The target was an Imm8 family immunity protein from Bacillaceae.

Target sequence: MSLEIKDYDASGFLEIEELHNLKYEGDIEFHFYLTLTIGNKGTDSGDLFSILVMTPMANQDYSINKHEKHYLIKYGDNWETIYNSLSEIVKSCSADSWAESVRKLSKHFRWEYEGIR

Starting antibody Fv, numbered sequentially along each chain: VH: EVQLQESGPSLVKPSQTLSLTCSVTGDSITRSWYSWIRKFPGNKLEYMGYISKSGVEFYHPSLKSRISITRDTSKNQYYLQLNSVTTEDTATYYCARRNPVYWGQGTSVTVSS VL: DIVLTQSPATLSVTPGDSVSLSCRASQSGILFLHWYQQKSHESPRLLIKYANKLLSGIPSRFSGSGSGTDFTLSINSVETEDFGMYFCQQQEYWEFTFGGGTKLEIK

Co-folded model of the target and the binder:
């Protein structure tokens, strides 16, 4: 399979432009959930996956970190670099079957059917 | 500026399918995630499900066996179908943009013989 | 499923009173909790996001607090336009759920 991110949405942003204008310069700490639809390239189908995206100082706060699966924002990151990093992780989880691909994805993301299927 | 308008029947008989339309203006339904929410008599709210920018659907587990959310991007509309309704499906139905949240005005639906 | 329990179900007050509305989550570690107001014959209106961030245009008499499991909406000196329904909503992962609501009514 050749996995890709089909689309995304973020928790708590009022406008998508807040996400797309995101820049981390070490001055403001933040965190959010990013919900991704991930599926095989060339299909219109996918499953929901979630990841907590955090700045370094937010990650040091245990009440935020919660030992959840997360992406740690690096100094100098913007939305494009964050998206590209996540896209490379998703592509690296490609396997011969959907079941194996999801098993790999679930090491990085929370899967909508995690613990239920 | 985005506007959402629900339309459909105000009365549906038990065991029939409830079909509602959300007409969206001021935004393309392919640029945001869009949802259906209902408010029961007694003011309880239930998030029913949504359709993503790419057309991937999510449904509340209690409804999954009888709900369908679809869209027509050429009309900039999305739809709710709820099969096998009972009087317990009597509610005000809202369409909404998921994030940032923007609610339609709602449409009242009664399920009665 | 994350269940949100709001209390009290109904709160009867005189304009000028200060009140607190409770929302309790069935699971700990809630990061994103929001408060909505719904007046009669209106759509719900977002008041507070992320437990304590007041939206632009919402009166400063509204405030939110709490984290993790227990959240509070406070109204200092209730005004007549404040009567109506108040809902908490969580936005963890891909799920959205609402509390059962608190009705704020005139005594």
């Amino acid at each position: 399979m050749s996995l890709e991110i089909k689309d995304y949405d973020a928790s708590g942003f009022l406008e998508i432009e807040e996400l797309h204008n995101l820049k981390y310069e070490g001055d403001i700490e933040f965190h959010f959930y990013l919900t991704l639809t991930i599926g095989n390239k060339g299909t219109d189908s996918g499953d929901l996956f979630s990841i907590l995206v955090m700045t370094p100082m937010a990650n040091q706060d245990y009440s935020i970190n919660k030992h959840e699966k997360h992406y740690l924002i690096k100094y100098g990151d913007n939305w494009e670099t964050i998206y590209n990093s996540l896209s490379e992780i998703v592509k690296s989880c490609s396997a011969d079957s959907w079941a194996e691909s999801v098993r790999k994805l679930s090491k990085h993301f929370r899967w909508e059917y995690e613990g239920i299927r | 500026e985005v506007q959402l308008q629900e339309s459909g029947p105000s009365l549906v008989k038990p065991s029939q399918t409830l079909s509602l339309t959300c007409s969206v203006t001021g935004d393309s339904i392919t640029r945001s995630w869009y949802s259906w929410i209902r408010k029961f008599p007694g003011n309880k709210l239930e998030y029913m499900g949504y359709i993503s920018k790419s057309g991937v659907e999510f449904y509340h587990p209690s409804l999954k066996s009888r709900i369908s959310i679809t869209r027509d991007t050429s009309k900039n509309q999305y739809y709710l179908q709820l099969n096998s309704v009972t009087t317990e499906d009597t509610a005000t139905y809202y369409c909404a943009r998921r994030n940032p949240v923007y609610w339609g005005q709602g449409t009242s639906v009664t399920v009665s013989s | 499923d994350i269940v949100l329990t709001q209390s009290p179900a109904t709160l009867s007050v005189t304009p000028g009173d200060s009140v607190s509305l409770s929302c309790r989550a069935s699971q700990s570690g809630i990061l994103f909790l929001h408060w909505y107001q719904q007046k009669s014959h209106e759509s719900p209106r977002l008041l507070i996001k992320y437990a304590n961030k007041l939206l632009s245009g919402i009166p400063s008499r509204f405030s939110g607090s709490g984290s993790g499991t227990d959240f509070t909406l406070s109204i200092n000196s209730v005004e007549t336009e404040d009567f109506g329904m108040y809902f908490c909503q969580q936005q963890e992962y891909w799920e959205f759920t609402f509390g059962g609501g608190t009705k704020l009514e005139i005594k």

All structures and effects on binding were computed, and none was tested experimentally.

Changing light-chain E to A at position 92, in CDR-L3, lowered predicted affinity. The glutamate had formed a salt bridge with target K66 and a hydrogen bond to target Y33. Alanine kept only the packing against Y33 and the pose shifted, suggesting that the carboxylate helped position the loop.

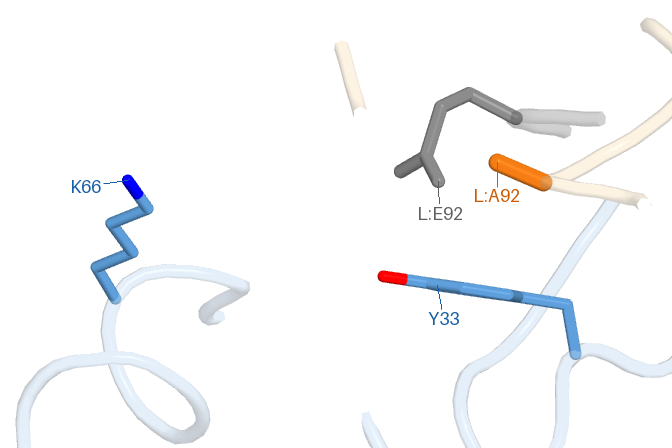
Light-chain E to A at position 92 beside target Y33 and K66, with the old side chain gray, the new one orange and target residues blue. Only one of the repeated predictions is pictured each time, with dashes for its possible hydrogen bonds; the description keeps to bonds found in a majority of the models.

With heavy-chain W to V at position 33, in CDR-H1, computed binding went down sharply. The indole had lain across target strand residues D7, Y8, D9, T35, T37 and L48. Valine was probably too short to reach this surface, although the variant could not be placed reliably.

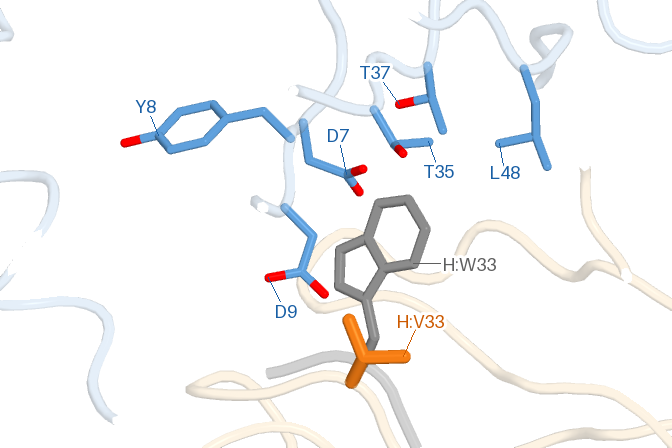
Heavy-chain W to V at position 33, overlaid on the earlier pose, with target D7, Y8, D9, T35, T37 and L48.

Heavy-chain K to V at position 53, in CDR-H2, gave much lower predicted affinity. The lysine had packed against target D7, hydrogen-bonded to it through its own backbone, and reached the backbone of target Y8. No dependable complex emerged with valine, whose short, branched side chain may have suited this polar site poorly.

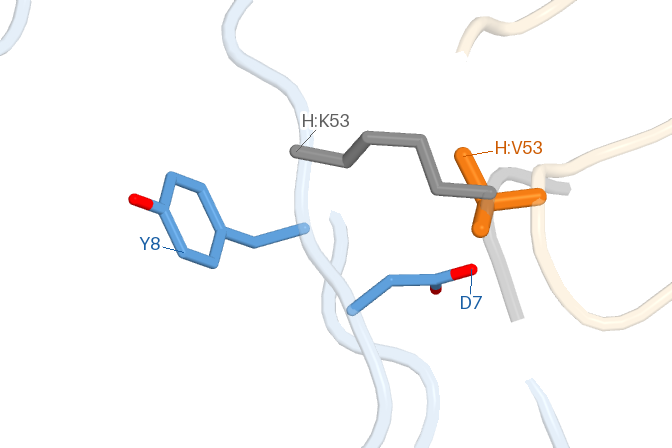
Heavy-chain K to V at position 53 near target D7 and Y8.

One variant combined heavy-chain S to D at position 52 (CDR-H2) with light-chain L to V at position 31, F to L at position 32 (both CDR-L1) and Y to S at position 50 (CDR-L2). Computed binding fell steeply, and the pose was uncertain. Aspartate put a negative charge where serine had hydrogen-bonded to target D7, while the light-chain changes shrank side chains that had met target G12, Y33 and their surroundings. No single change could be blamed.

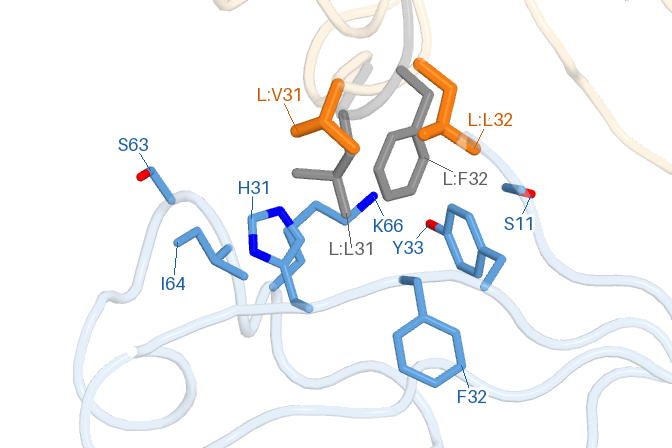
Light-chain F to L at position 32 and L to V at position 31, overlaid on the earlier pose, with target S11, H31, F32, Y33, S63, I64 and K66.

Predicted affinity was lower after heavy-chain K to M at position 53. Methionine kept the backbone hydrogen bond to target D7 and packed against D7 and Y8, but lacked the amine that had bonded to the Y8 backbone. Heavy-chain W33 also lost touch with target T37 and L48. A long, flexible side chain seemed to preserve the pose without fully replacing lysine.

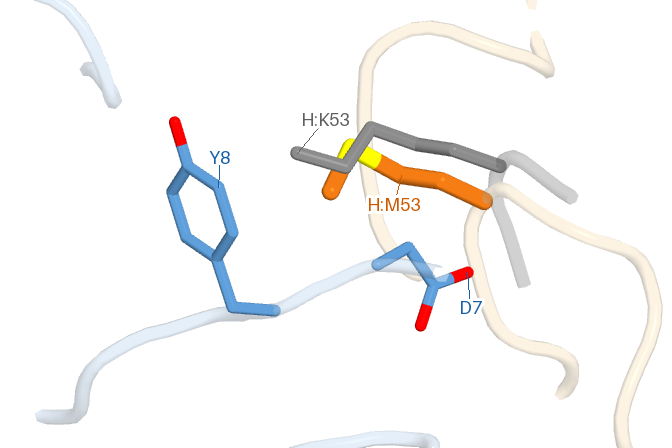
Heavy-chain K to M at position 53 beside target D7 and Y8.

Light-chain L to Y at position 31 sent computed binding far down. Leucine had nestled among target Y33, L52, I64 and K66. The larger, rigid ring may have crowded this site, but the modeled complex was too uncertain to show it.

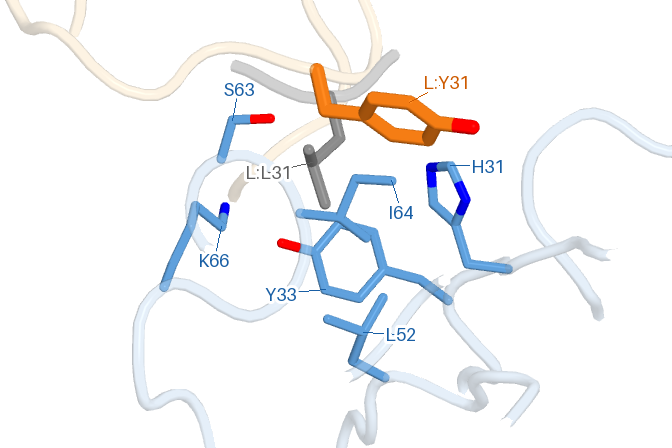
Light-chain L to Y at position 31, overlaid on the earlier pose, with target H31, Y33, L52, S63, I64 and K66.

Heavy-chain Y to D at position 50, S to R at position 52 and F to V at position 58 (all CDR-H2), together with R to T at position 98 (CDR-H3), gave far lower predicted affinity. The set removed the aromatic rings against target L48, the serine bonded to target D7 and the salt bridge to target D9. No reliable pose remained, and the individual effects could not be separated.

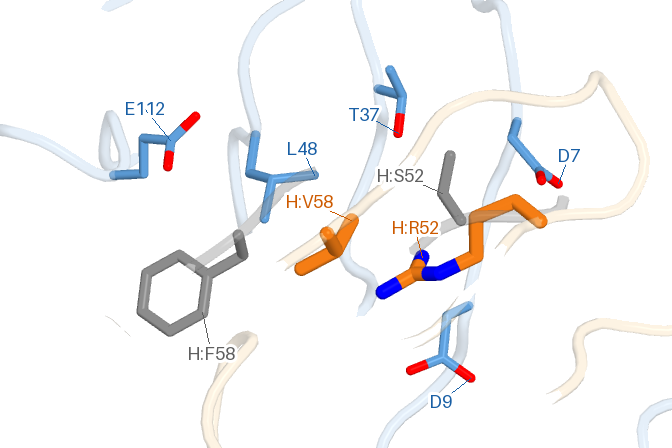
Heavy-chain S to R at position 52 and F to V at position 58, with target D7, D9, T37, L48 and E112.

Computed binding went down with heavy-chain K to R at position 53. Arginine formed a salt bridge with target D7 but gave up the hydrogen bond to the target Y8 backbone, and heavy-chain W33 and Y50 lost their packing against target L48. Positive charge alone was apparently insufficient, and lysine's slimmer tip may have fitted better.

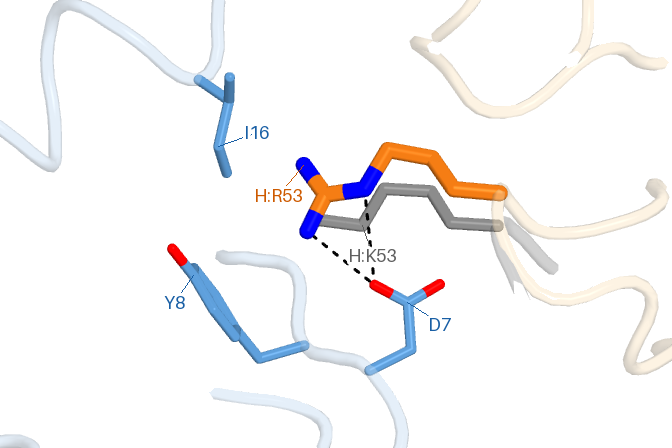
Heavy-chain K to R at position 53 with target D7, Y8 and I16.

Light-chain F to I at position 32 raised predicted affinity and was carried forward. Phenylalanine had touched target S11, H31, F32 and Y33, whereas isoleucine touched only Y33. Light-chain L31 and Y50 now hydrogen-bonded to target H31, and light-chain K49 replaced Y50 in bonding to the target G12 backbone. The smaller side chain may have let its neighbors settle against the target.

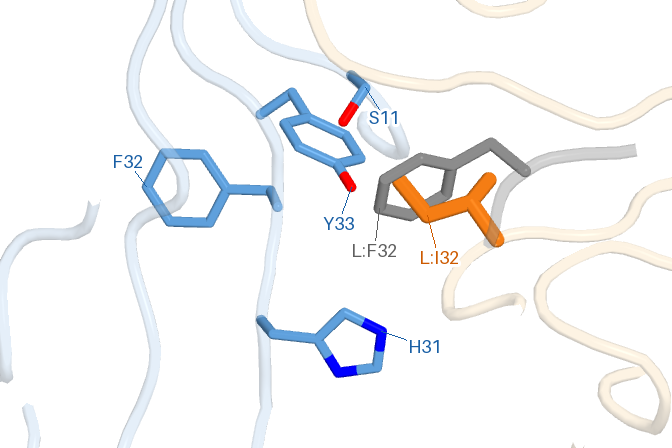
Light-chain F to I at position 32 with target S11, H31, F32 and Y33.

Light-chain F to Y at position 96, in CDR-L3, left computed binding essentially level with the best design so far and was not kept. Neither ring made lasting contact with the target, so the added hydroxyl had no evident partner there.

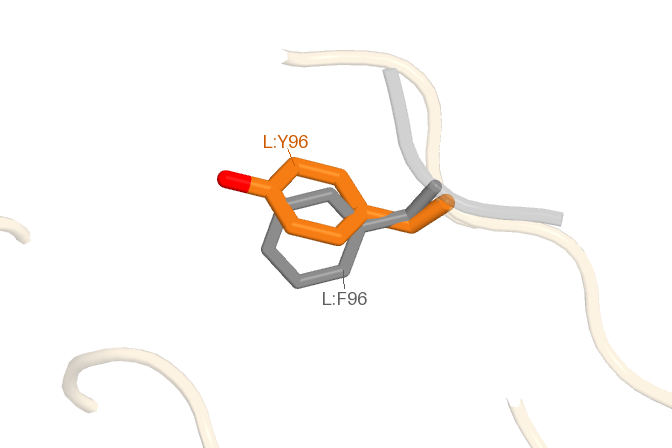
Light-chain F to Y at position 96, with no target residue close enough to draw.

Heavy-chain V to A at position 56 (CDR-H2) and R to I at position 98 were combined with light-chain I back to F at position 32 and L to R at position 55 (CDR-L2). Predicted affinity was much lower. The salt bridge to target D9 disappeared, as did the leucine's hydrophobic contact with target L14. Alanine touched target L48 instead of T37, and phenylalanine again met target H31, F32 and Y33. The pose shifted, drawing heavy-chain W33 off target Y8 and D9, and several of these effects may have contributed.

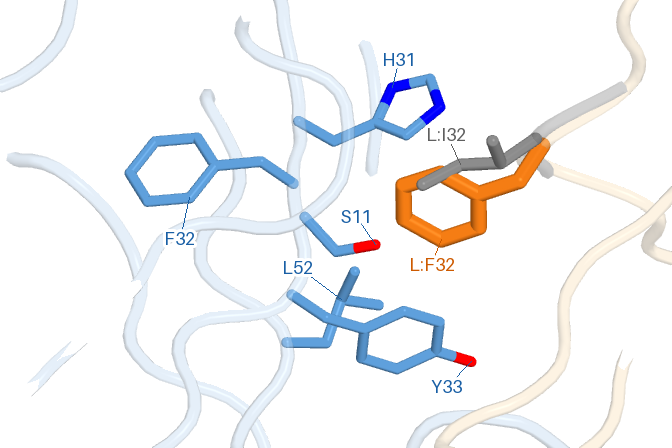
Light-chain I to F at position 32 with target S11, H31, F32, Y33 and L52.

Computed binding went up with light-chain W to F at position 94, in CDR-L3, and this variant became the best design so far. Phenylalanine retained tryptophan's contacts with target S50, R110, W111 and E112 and added T35, L48 and F49. The smaller ring probably sat more snugly between the target's strands and the neighboring loop.

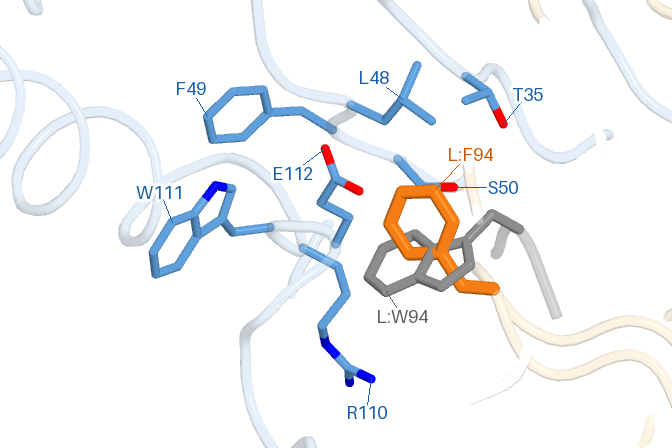
Light-chain W to F at position 94 with target T35, L48, F49, S50, R110, W111 and E112.

For heavy-chain Y to T at position 102, in CDR-H3, predicted affinity was lower. Threonine fell short of target E15, which the tyrosine had hydrogen-bonded, and the salt bridge from heavy-chain R97 to E15 also vanished. New contacts with target D7 and S11 evidently did not compensate.

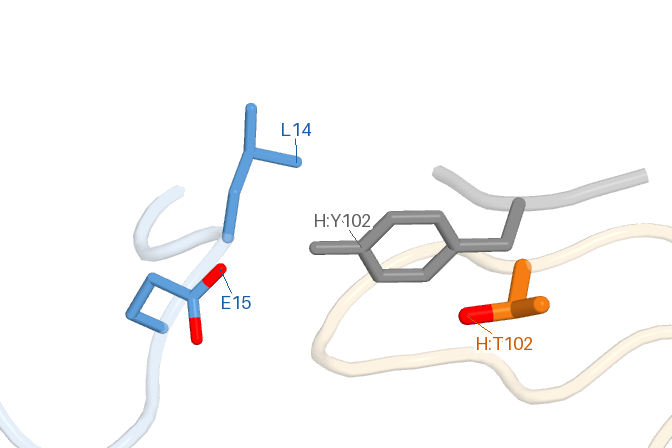
Heavy-chain Y to T at position 102 near target L14 and E15.

A variant carried heavy-chain Y to L at position 50, S to D at position 52 and S to N at position 54 (all CDR-H2), plus light-chain Y to N at position 50. Computed binding went down. The aspartate hydrogen-bonded to target T37 but lay close to the like-charged D7, and heavy-chain N54 lost serine's hydrogen bonds to D7. The tyrosine replacements only grazed target L48 and H31. Repulsion and thinner packing were both plausible causes.

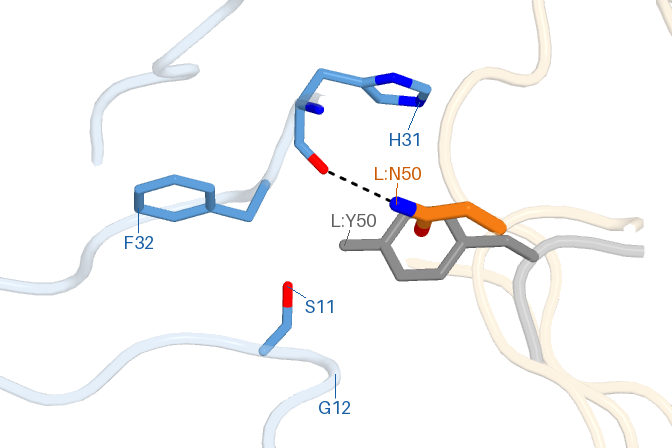
Light-chain Y to N at position 50 with target S11, G12, H31 and F32.

Heavy-chain S to T at position 52, S to I at position 54 and V to Y at position 101 (CDR-H3) were made alongside light-chain F to Y at position 96. Predicted affinity was higher, and the whole set was kept. Heavy-chain I54 traded a side-chain hydrogen bond for packing against target K6 and D7, retaining its backbone bond to D7. Heavy-chain Y101 kept the contact with target L14, extended onto F13 and hydrogen-bonded to the G12 backbone. Heavy-chain T52 and light-chain Y96 merely brushed the target. The latter change had been neutral alone, but the gain could not be assigned to any one change.

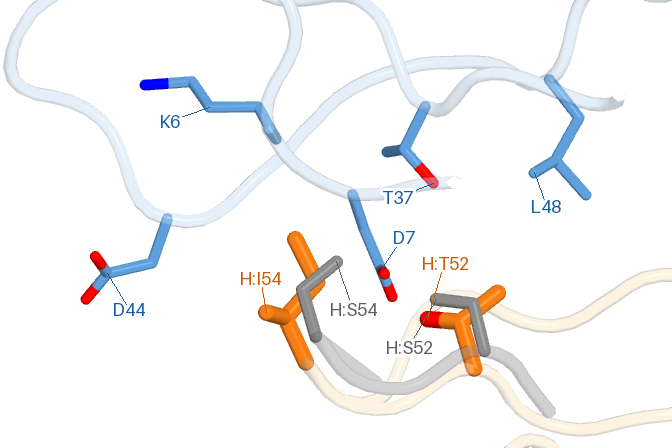
Heavy-chain S to I at position 54 and S to T at position 52, with target K6, D7, T37, D44 and L48.

Heavy-chain W to R at position 33 made little difference to computed binding, and tryptophan stayed. Arginine exchanged the indole's broad packing and hydrogen bond to target D7 for a salt bridge with target D9 and a hydrogen bond to target T35. Heavy-chain K53 and I54 lost their backbone bonds to D7, so gains and losses may have canceled.

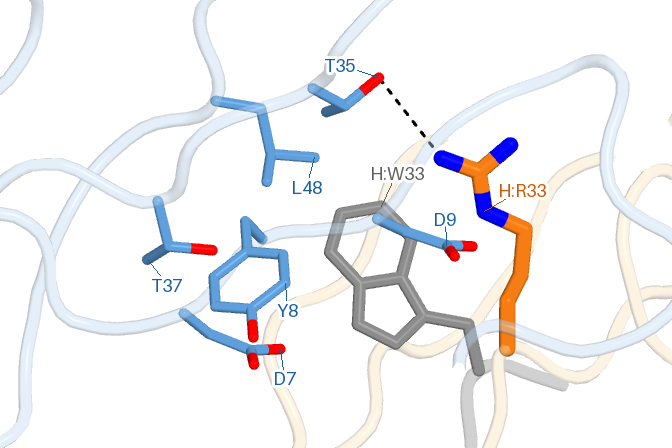
Heavy-chain W to R at position 33 with target D7, Y8, D9, T35, T37 and L48.

With heavy-chain W to K at position 33, predicted affinity was about the same, and the change was not adopted. Lysine also paired with target D9, with the same rearrangement of CDR-H2. A long, positive side chain could apparently substitute for the ring on this acidic strand, whereas valine, in an earlier background, offered neither reach nor charge.

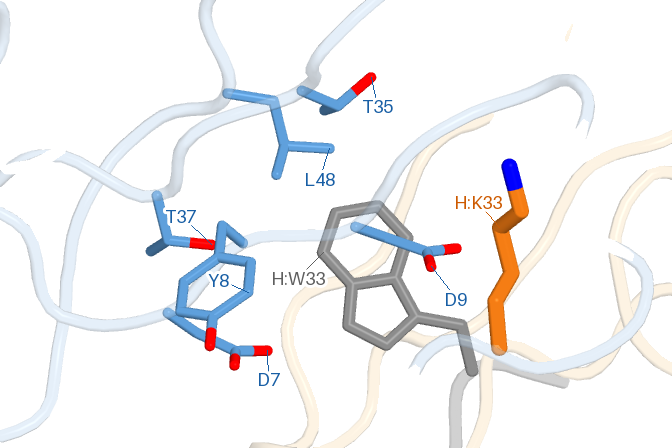
Heavy-chain W to K at position 33 with target D7, Y8, D9, T35, T37 and L48.

Computed binding held roughly steady after heavy-chain R to N at position 98, so arginine was retained. Asparagine replaced the salt bridge to target D9 with a hydrogen bond and lost the contacts with target F13, L14 and E15. Heavy-chain N99 also bonded to D9, suggesting that neutral donors could satisfy this carboxylate.

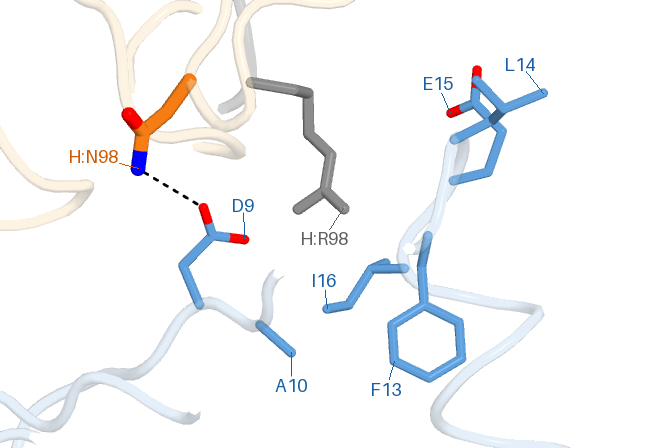
Heavy-chain R to N at position 98 with target D9, A10, F13, L14, E15 and I16.

The best design overall carried heavy-chain T52, I54 and Y101 and light-chain I32, F94 and Y96. Its modeled interface was confident, and its predicted affinity was far higher than that of the starting design.

Final sequence: VH: EVQLQESGPSLVKPSQTLSLTCSVTGDSITRSWYSWIRKFPGNKLEYMGYITKIGVEFYHPSLKSRISITRDTSKNQYYLQLNSVTTEDTATYYCARRNPYYWGQGTSVTVSS VL: DIVLTQSPATLSVTPGDSVSLSCRASQSGILILHWYQQKSHESPRLLIKYANKLLSGIPSRFSGSGSGTDFTLSINSVETEDFGMYFCQQQEYFEYTFGGGTKLEIK

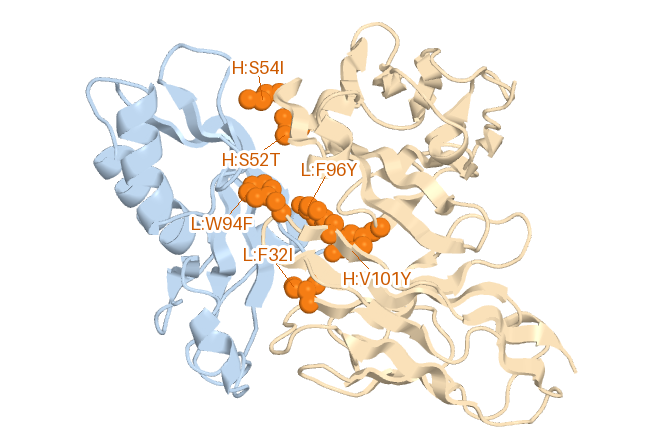
The whole final complex, with the target pale blue, the binder pale orange and side chains that differ from the start as orange spheres.

Taken together, the predictions favored polar partners for the target's charged residues and closely sized hydrophobic side chains between them. The acidic strand at target D7 and D9 was best served by lysine at heavy-chain 53, tryptophan or a long basic residue at heavy-chain 33, and arginine or asparagine at heavy-chain 98. Along target G12 to E15, the predictions favored the reach of tyrosine at heavy-chain 102 and, as part of a combined change, at heavy-chain 101. In the light chain, they favored glutamate at 92 opposite target K66, leucine at 31 and isoleucine at 32 around target H31 and Y33, and phenylalanine at 94 between target L48 and W111.

The predictions argued against valine at heavy-chain 33 or 53, shortening heavy-chain Y102 or light-chain E92, and oversized rings at light-chain 31, 32 or 94. Aspartate beside target D7, and loss of the aromatic rings at heavy-chain 50 and 58 or light-chain 50, also appeared unfavorable, though only in combined variants.